# Stepwise mutation of a minibinder against an Enterobacter fimbrial protein

The starting design was a 72-residue minibinder that laid a single extended strand between two strands of its target, a fimbrial protein from an unclassified member of the Enterobacter cloacae complex. Every structure and binding outcome described here was computed, and none was measured.

Target sequence, possibly one domain of the protein: MFSRILALQLLILPHALLAQDVQLNFTSSVFFLNCEINTTSQYQIINLGDWKKESFTTVGSRSPAVPFNISLRCPGNSRLQVYFAGQADPNNGQLLALDDINDKDRGIGVRLMNASGNAYNINDYTPFRSVTSSSDTLSFQASYESTRPMNEIQPGPAVATMMFTMNYE

Starting binder sequence: MEFLLQKIEKDGNNIAGNIYLLSDEWYKPLKEKLKKRNLSFASAEDPEELIKIFEEILKEIEEELKKKGIIS

Modelled complex:
Amino acid sequence: MFSRILALQLLILPHALLAQDVQLNFTSSVFFLNCEINTTSQYQIINLGDWKKESFTTVGSRSPAVPFNISLRCPGNSRLQVYFAGQADPNNGQLLALDDINDKDRGIGVRLMNASGNAYNINDYTPFRSVTSSSDTLSFQASYESTRPMNEIQPGPAVATMMFTMNYE
Amino acid sequence: MEFLLQKIEKDGNNIAGNIYLLSDEWYKPLKEKLKKRNLSFASAEDPEELIKIFEEILKEIEEELKKKGIIS
């Protein structure tokens, strides 16, 4: 009763979080955990904008957050987390360091966040989330974040590089 | 695809730029090609020259990934 009604509703609804085989059939338990990362998400440029250093009034001040997504196509329902890897900021190991050959301590790093603005650490896993057996989108934000008082921030080009990988339950 | 290190004006007090986010498929060959040129992600002695080199390398990687069928 329950599974047939929900299965019919799930064919109508775009999200199939309830689409498990209620009879515990083998197909839901066997296999394919890896989603395909859409080509447009495998390499992205995230423009963090252009800000006066005076806008970073206290340590921990952030520029406005910029959203970015990772689009997936998943062969089945699964749970995954993302690992964002990169050079950690020398003053705050939670932040992604800027790419600078001479001095990685310019008083600014890059903060990663979920779509709601909750912080993530570089070189750590995001929480697991469920993804569906079709297209799905992981949503994030990034901003600059100061690690030194405003008068110790070194302005100029502020570029960073990070890698991401998926980890499946 | 636009790989600009920057064309941001250096008017004294500005913080401006990009994050380059790369999957493992892009990161590994980029790192290898930079190493072969005795460069790293942090090489920035001449930003304009570095931008040109990065654009060349990324075009090479794109062509290689297309030949392998990993991207289209």

The binder strand, N14 to L22, made backbone hydrogen bonds with target Q44 to W51 on one edge and G156 to F164 on the other. Binder I15, I19 and L21 pointed into a largely hydrophobic groove, while N18, Y20 and L22 lay across its rims. Two helices and the adjoining loops added surface contacts. At each step, a script chose mutations and applied them to the best design so far.

## Step 1. L21D+D24N

Binder L21 sat among target Q44, I46, F68, F84, M162 and F164, and D24, in the first helix, touched target T165. The pair was predicted to be strongly deleterious and was discarded. No reliable binding pose emerged. Burying a carboxylate in a hydrophobic pocket was the likeliest cause, although D24N was not tested alone.

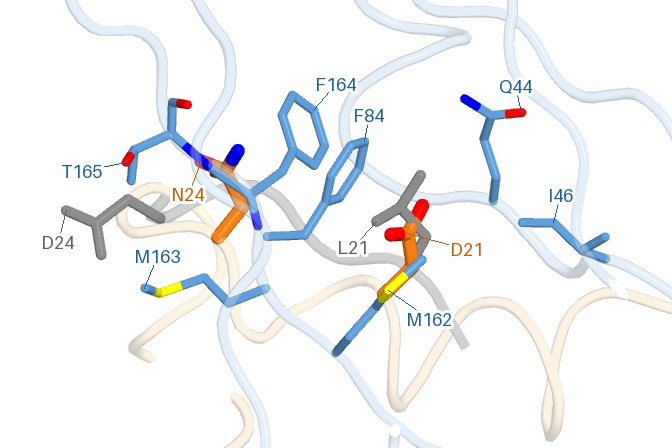
L21D+D24N overlaid on the earlier pose near target I46, F84, F164 and T165, with old side chains gray, new ones orange and target residues blue. In every panel, a dashed line is a polar contact in that particular model; a bond that most other predictions lack is treated as absent in the text.

## Step 2. G17N

Midway along the binder strand, G17 hydrogen-bonded through its backbone to target L48 and Y144. The variant was predicted to bind more weakly, so the starting design stood. The binder could not be placed with confidence. Because this position falls on the strand's groove-facing side, there was probably little room for a side chain.

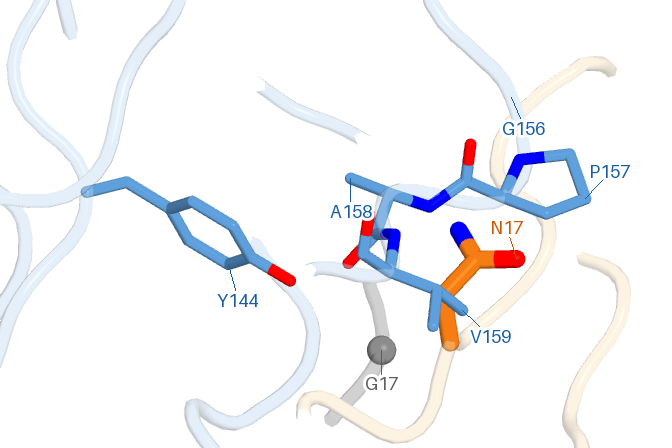
G17N overlaid on the earlier pose, beside target Y144, P157 and A158.

## Step 3. Y27L

Y27, in the binder's first helix, rested on target M163. Its replacement was predicted to be neutral and was not kept. Leucine still touched M163, suggesting that either side chain could cover the methionine. The pose shifted, bringing binder F3 and W26 against target L8 and L6, respectively, and separating binder F41 from target T161.

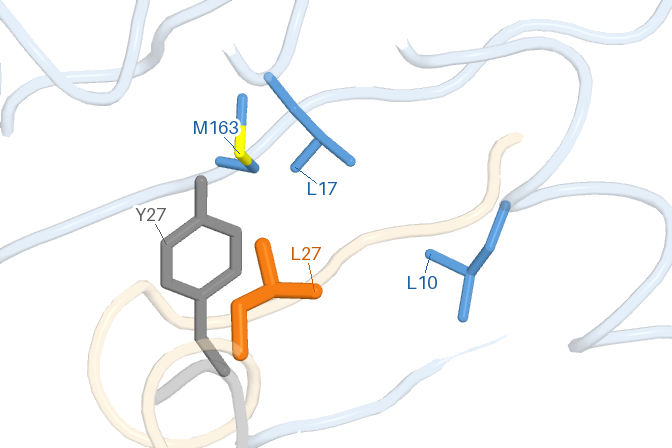
Y27L with target L10, L17 and M163, the earlier binder superposed on the new pose.

## Step 4. W26F

W26, in the same helix, lay against target Q42 and Y43. The mutation was predicted to be beneficial, and this variant became the best design so far. Phenylalanine kept both partners. Elsewhere, binder L21, Y27 and E55 gained contacts with target I70, T161 and I45, respectively, while binder F41 lost T161. A smaller, wholly nonpolar ring may have let the binder settle more closely.

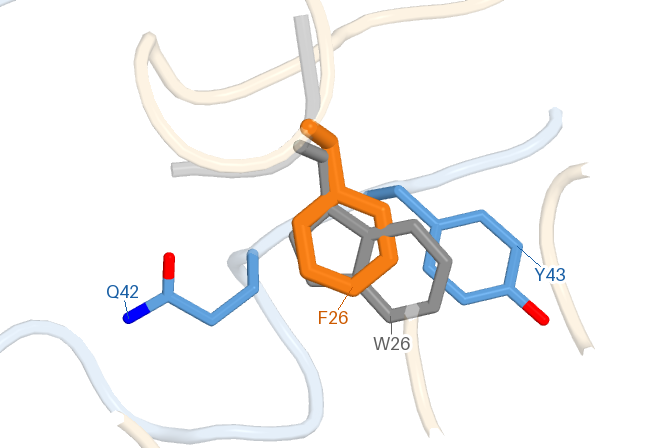
W26F beside target Q42 and Y43.

## Step 5. I15K+L21H+Y27R

Binder I15 filled a pocket formed by target F56, I108, Y144, I153 and P155. L21 occupied the far end of the groove, and Y27 covered target T161 and M163. Predicted binding was much weaker, and the variant was dropped. It had no dependable pose. Charged or polar groups in both hydrophobic pockets offer a plausible explanation, but the three effects could not be separated.

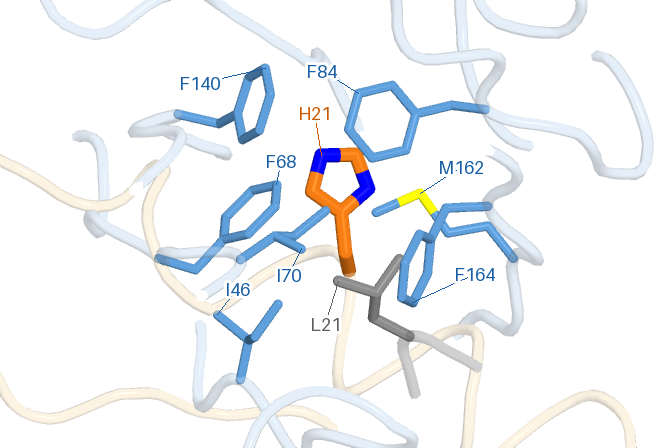
L21H overlaid on the earlier pose, among target I46, F68, F84, M162 and F164.

## Step 6. Y20E+L58A+I71L

On the binder strand, Y20 spanned target I45, V159 and T161. L58, in the second helix, touched target Y43, and I71, in the tail, touched target Q42. Together the mutations were predicted to be highly deleterious, and none was retained. E20 preserved the backbone hydrogen bonds but lost the ring's packing, while A58 and L71 made no lasting contact. Strand pairing apparently could not make up for the lost nonpolar coverage.

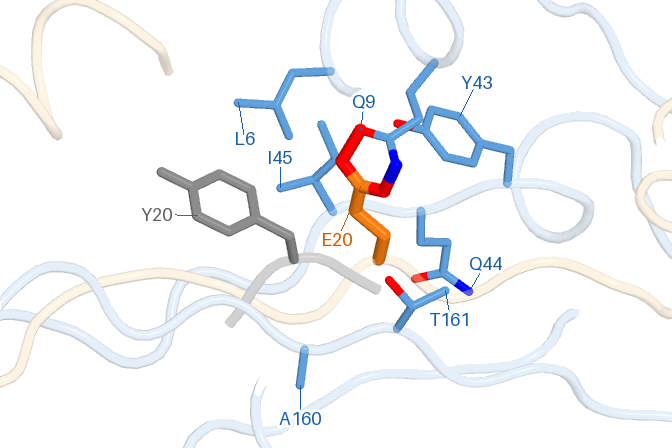
Y20E with target Y43, I45, A160 and T161.

## Step 7. I15V

Binder I15 paired with the backbone of target W51 and extended into the pocket around target F56. Shortening it to valine left predicted binding about the same, and isoleucine stayed. Valine held the backbone bond and still met target I108 and Y144, but no longer reached F56, I153 or P155. The pocket seemed to tolerate incomplete filling by a nonpolar residue.

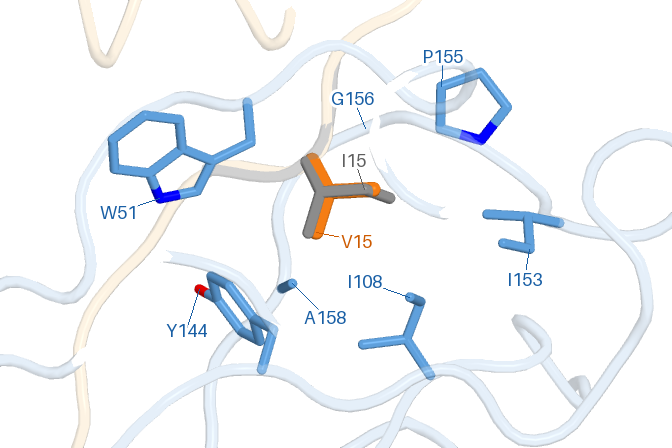
I15V among target W51, I108, Y144, I153 and P155.

## Step 8. S40F

S40 lay in a binder loop and had no persistent contact with the target. With phenylalanine there, the design was predicted to bind far more weakly and was set aside. No trustworthy pose was obtained, and the contacts do not explain why. The bulky ring may have disturbed the binder's own fold.

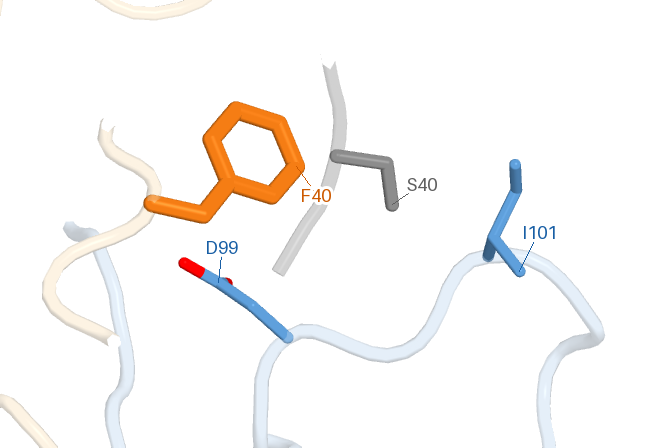
S40F overlaid on the earlier pose, near target D99 and I101.

## Step 9. N18V+D24E

Binder N18 lay over target I45, and D24 by now touched target M163. This pair was predicted to bind more tightly and was carried forward. V18 contacted target I45, I46 and V159 and added a backbone hydrogen bond to A158, while the longer E24 reached both M163 and T165. Valine favors strand geometry and suits nonpolar neighbors, so it may have helped, though either mutation could account for the gain.

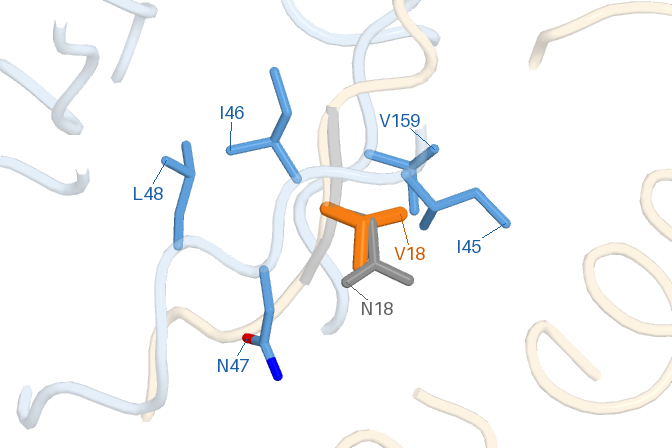
N18V with target I45, I46, N47 and V159.

## Step 10. K7R+F41E

Both positions lay in binder loops, where K7 grazed target D50 and F41 leaned on target D99 and T161. The predicted effect was severely deleterious, and the previous design was retained. Neither new side chain held a target contact, and binder P47 parted from target P157. Exchanging a ring for a carboxylate near acidic D99 probably cost packing and added repulsion, although K7R may have contributed.

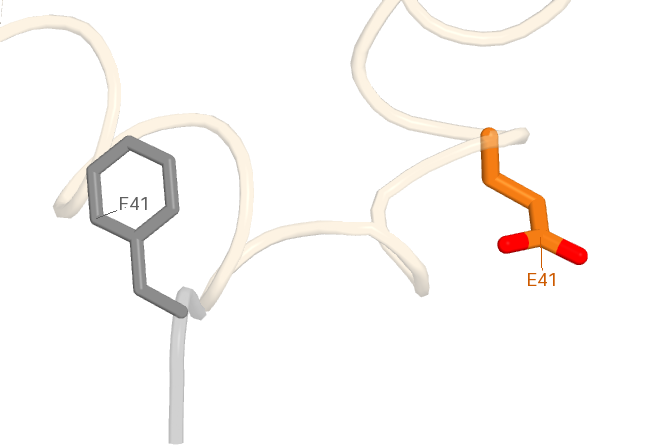
F41E with the earlier binder superposed on the new pose and no target residue near enough to draw.

## Step 11. A16E

Binder A16 touched target D50 and paired with the backbone of target A158. Glutamate was predicted to be neutral and was not adopted. It kept both interactions while placing its charge close to D50, and binder V18 lost its bond to target A158. On this outward face of the strand, solvent may have softened the repulsion.

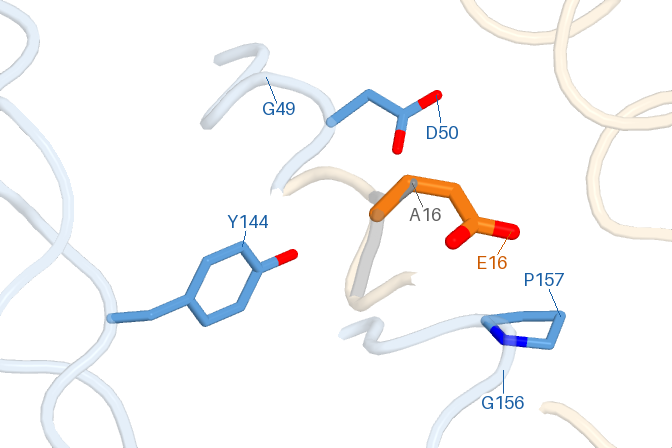
A16E near target G49, D50 and P157.

## Step 12. I19F+F41Y+E55Q

Binder I19 was enclosed by target I46, L48, V110 and M162. F41 rested on target D99 and T161, and E55, in the second helix, brushed target I45. The combination was predicted to be deleterious and went no further. F19 reached target F68, A142 and A160 but lost V110, and neither Y41 nor Q55 stayed in contact. Binder V18 and S23 each lost a hydrogen bond, hinting that the larger ring strained the strand's fit, though the lost packing at position 41 could matter as much.

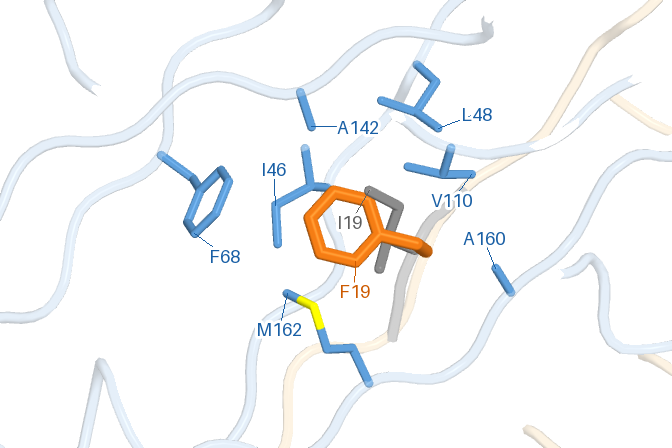
I19F among target I46, L48, F68, V110, A142 and M162.

## Step 13. F26H+K59R

Binder F26 lay against target Q42 and Y43, whereas K59, in the second helix, had no regular target partner. Much weaker binding was predicted, and both mutations were discarded. The variant had no well-defined position on the target. Polar histidine may have been a poor substitute for phenylalanine or tryptophan against Y43, but an effect of K59R could not be excluded.

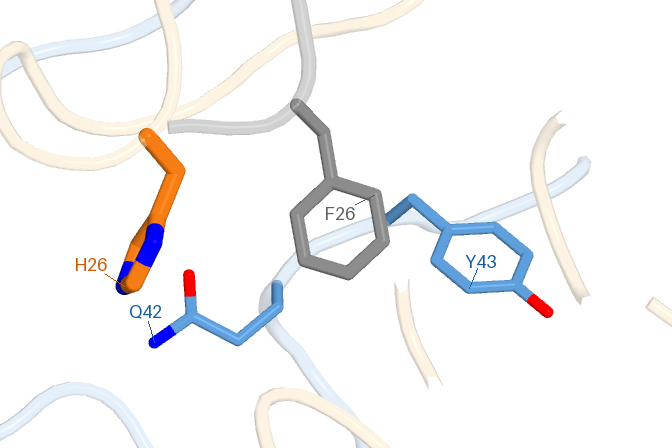
F26H overlaid on the earlier pose, beside target Q42 and Y43.

## Step 14. N14D+F54Y

At the start of the binder strand, N14 hydrogen-bonded to target D50 and touched W51 and K52. Binder F54, in the second helix, only just met target T161. The mutations were predicted to be beneficial and were both kept. D14 gave up the hydrogen bond to D50 and formed a salt bridge with K52, which may have outweighed the nearness of the two acids. Y54 skimmed target D99, and binder F41 gained target V159, so the salt bridge cannot take sole credit.

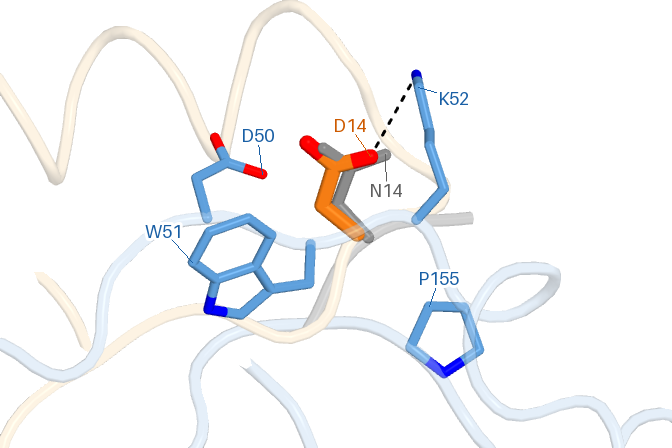
N14D with target D50, W51, K52 and P155.

## Step 15. E2K+F3Y+Y20F

Near the binder's N terminus, E2 and F3 made no sustained target contact, while Y20 covered target I45, V159 and T161. The triple mutant was predicted to bind more tightly and became the best design so far. F20 kept all of tyrosine's contacts, Y3 met target N47, and K2 remained free. The hydroxyl at position 20 thus appeared dispensable on this mostly nonpolar patch, but the source of the gain was not isolated.

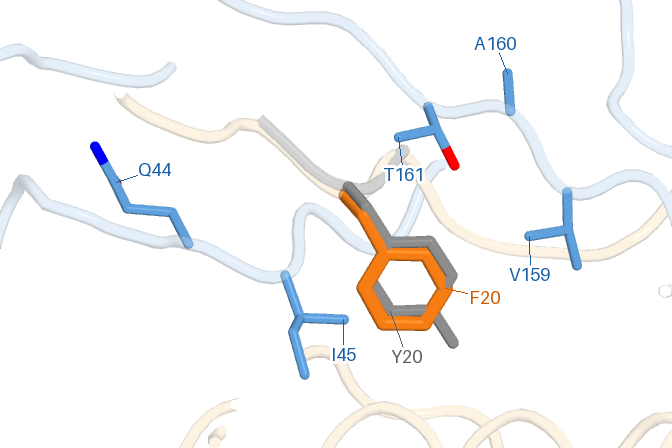
Y20F over target I45, V159 and T161.

## Step 16. N13R+A42Y

Just before the strand, binder N13 hydrogen-bonded to target E54 and to the backbone of target K53. Binder A42, in a loop, lightly touched target D99 and D100. Predicted binding weakened, and the pair was not carried forward. R13 lost both bonds and merely grazed target W51 and K52, while Y42 settled on target I101. The new packing probably failed to repay the lost bonds, and arginine may have been ill suited to the neighboring target lysines.

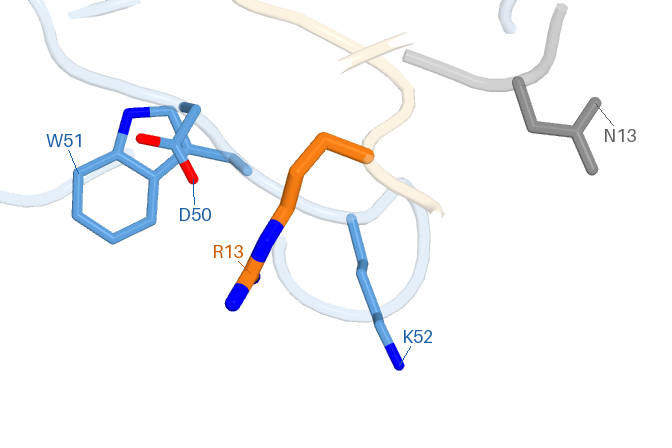
N13R near target D50, W51 and K52, the earlier binder superposed on the new pose.

## Step 17. L21Y+P47V

Binder L21 still occupied the pocket lined by target I46, F68, F84, M162 and F164, and P47, in the second helix, touched target P157. This pair was predicted to be strongly deleterious and was dropped. Y21 stayed in the groove and reached target I70 but lost I46 and F84, whereas V47 kept the P157 contact. Like aspartate and histidine, tyrosine brought a polar group into a nonpolar pocket, a likely liability. Removing the proline may also have altered the helix.

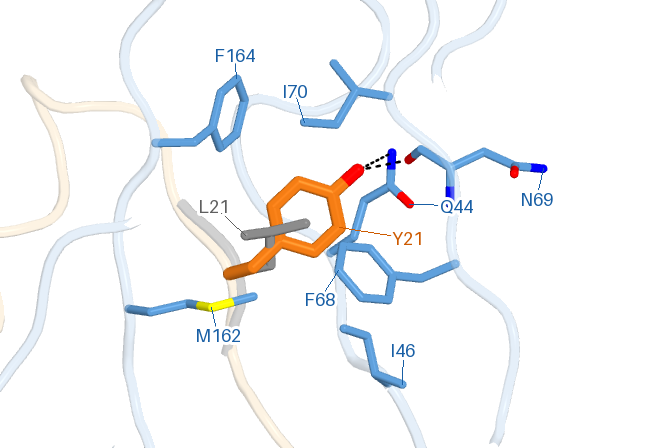
L21Y among target I46, F68, I70, M162 and F164.

## The final design and what the target favors

The best design overall came from step 15 and carried E2K+F3Y+N14D+N18V+Y20F+D24E+W26F+F54Y. It was predicted to bind far more tightly than the starting design, with a confidently modelled interface.

Final binder sequence: MKYLLQKIEKDGNDIAGVIFLLSEEFYKPLKEKLKKRNLSFASAEDPEELIKIYEEILKEIEEELKKKGIIS

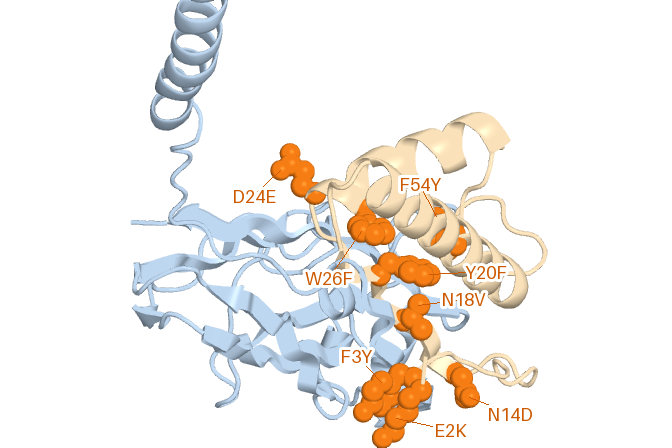
The final complex, with the target pale blue, the binder pale orange and side chains that differ from the start as orange spheres.

The predictions favor a binder strand that pairs with the target along both edges and fills the groove with aliphatic side chains: isoleucine or valine at 15, isoleucine at 19 and leucine at 21, with glycine at 17. On the outward face, they favor valine at 18 and an aromatic ring at 20 over target I45 and V159. At the strand's polar entrance, the preferred design had asparagine at 13, bonded to target E54, and aspartate at 14, paired with target K52. Beyond the strand, it had phenylalanine at 26 against target Q42 and Y43, glutamate at 24 and phenylalanine at 41. Positions 16 and 27 tolerated glutamate and leucine, respectively.

The predictions argue against polar or charged residues in the groove, extra bulk at binder positions 17, 19, 21 or 40, and polar replacements for the rings at 20, 26 and 41. The preferences at 17 and 40, and for phenylalanine over tryptophan at 26, rest on single mutations. Most others were inferred from combined mutations and are less certain.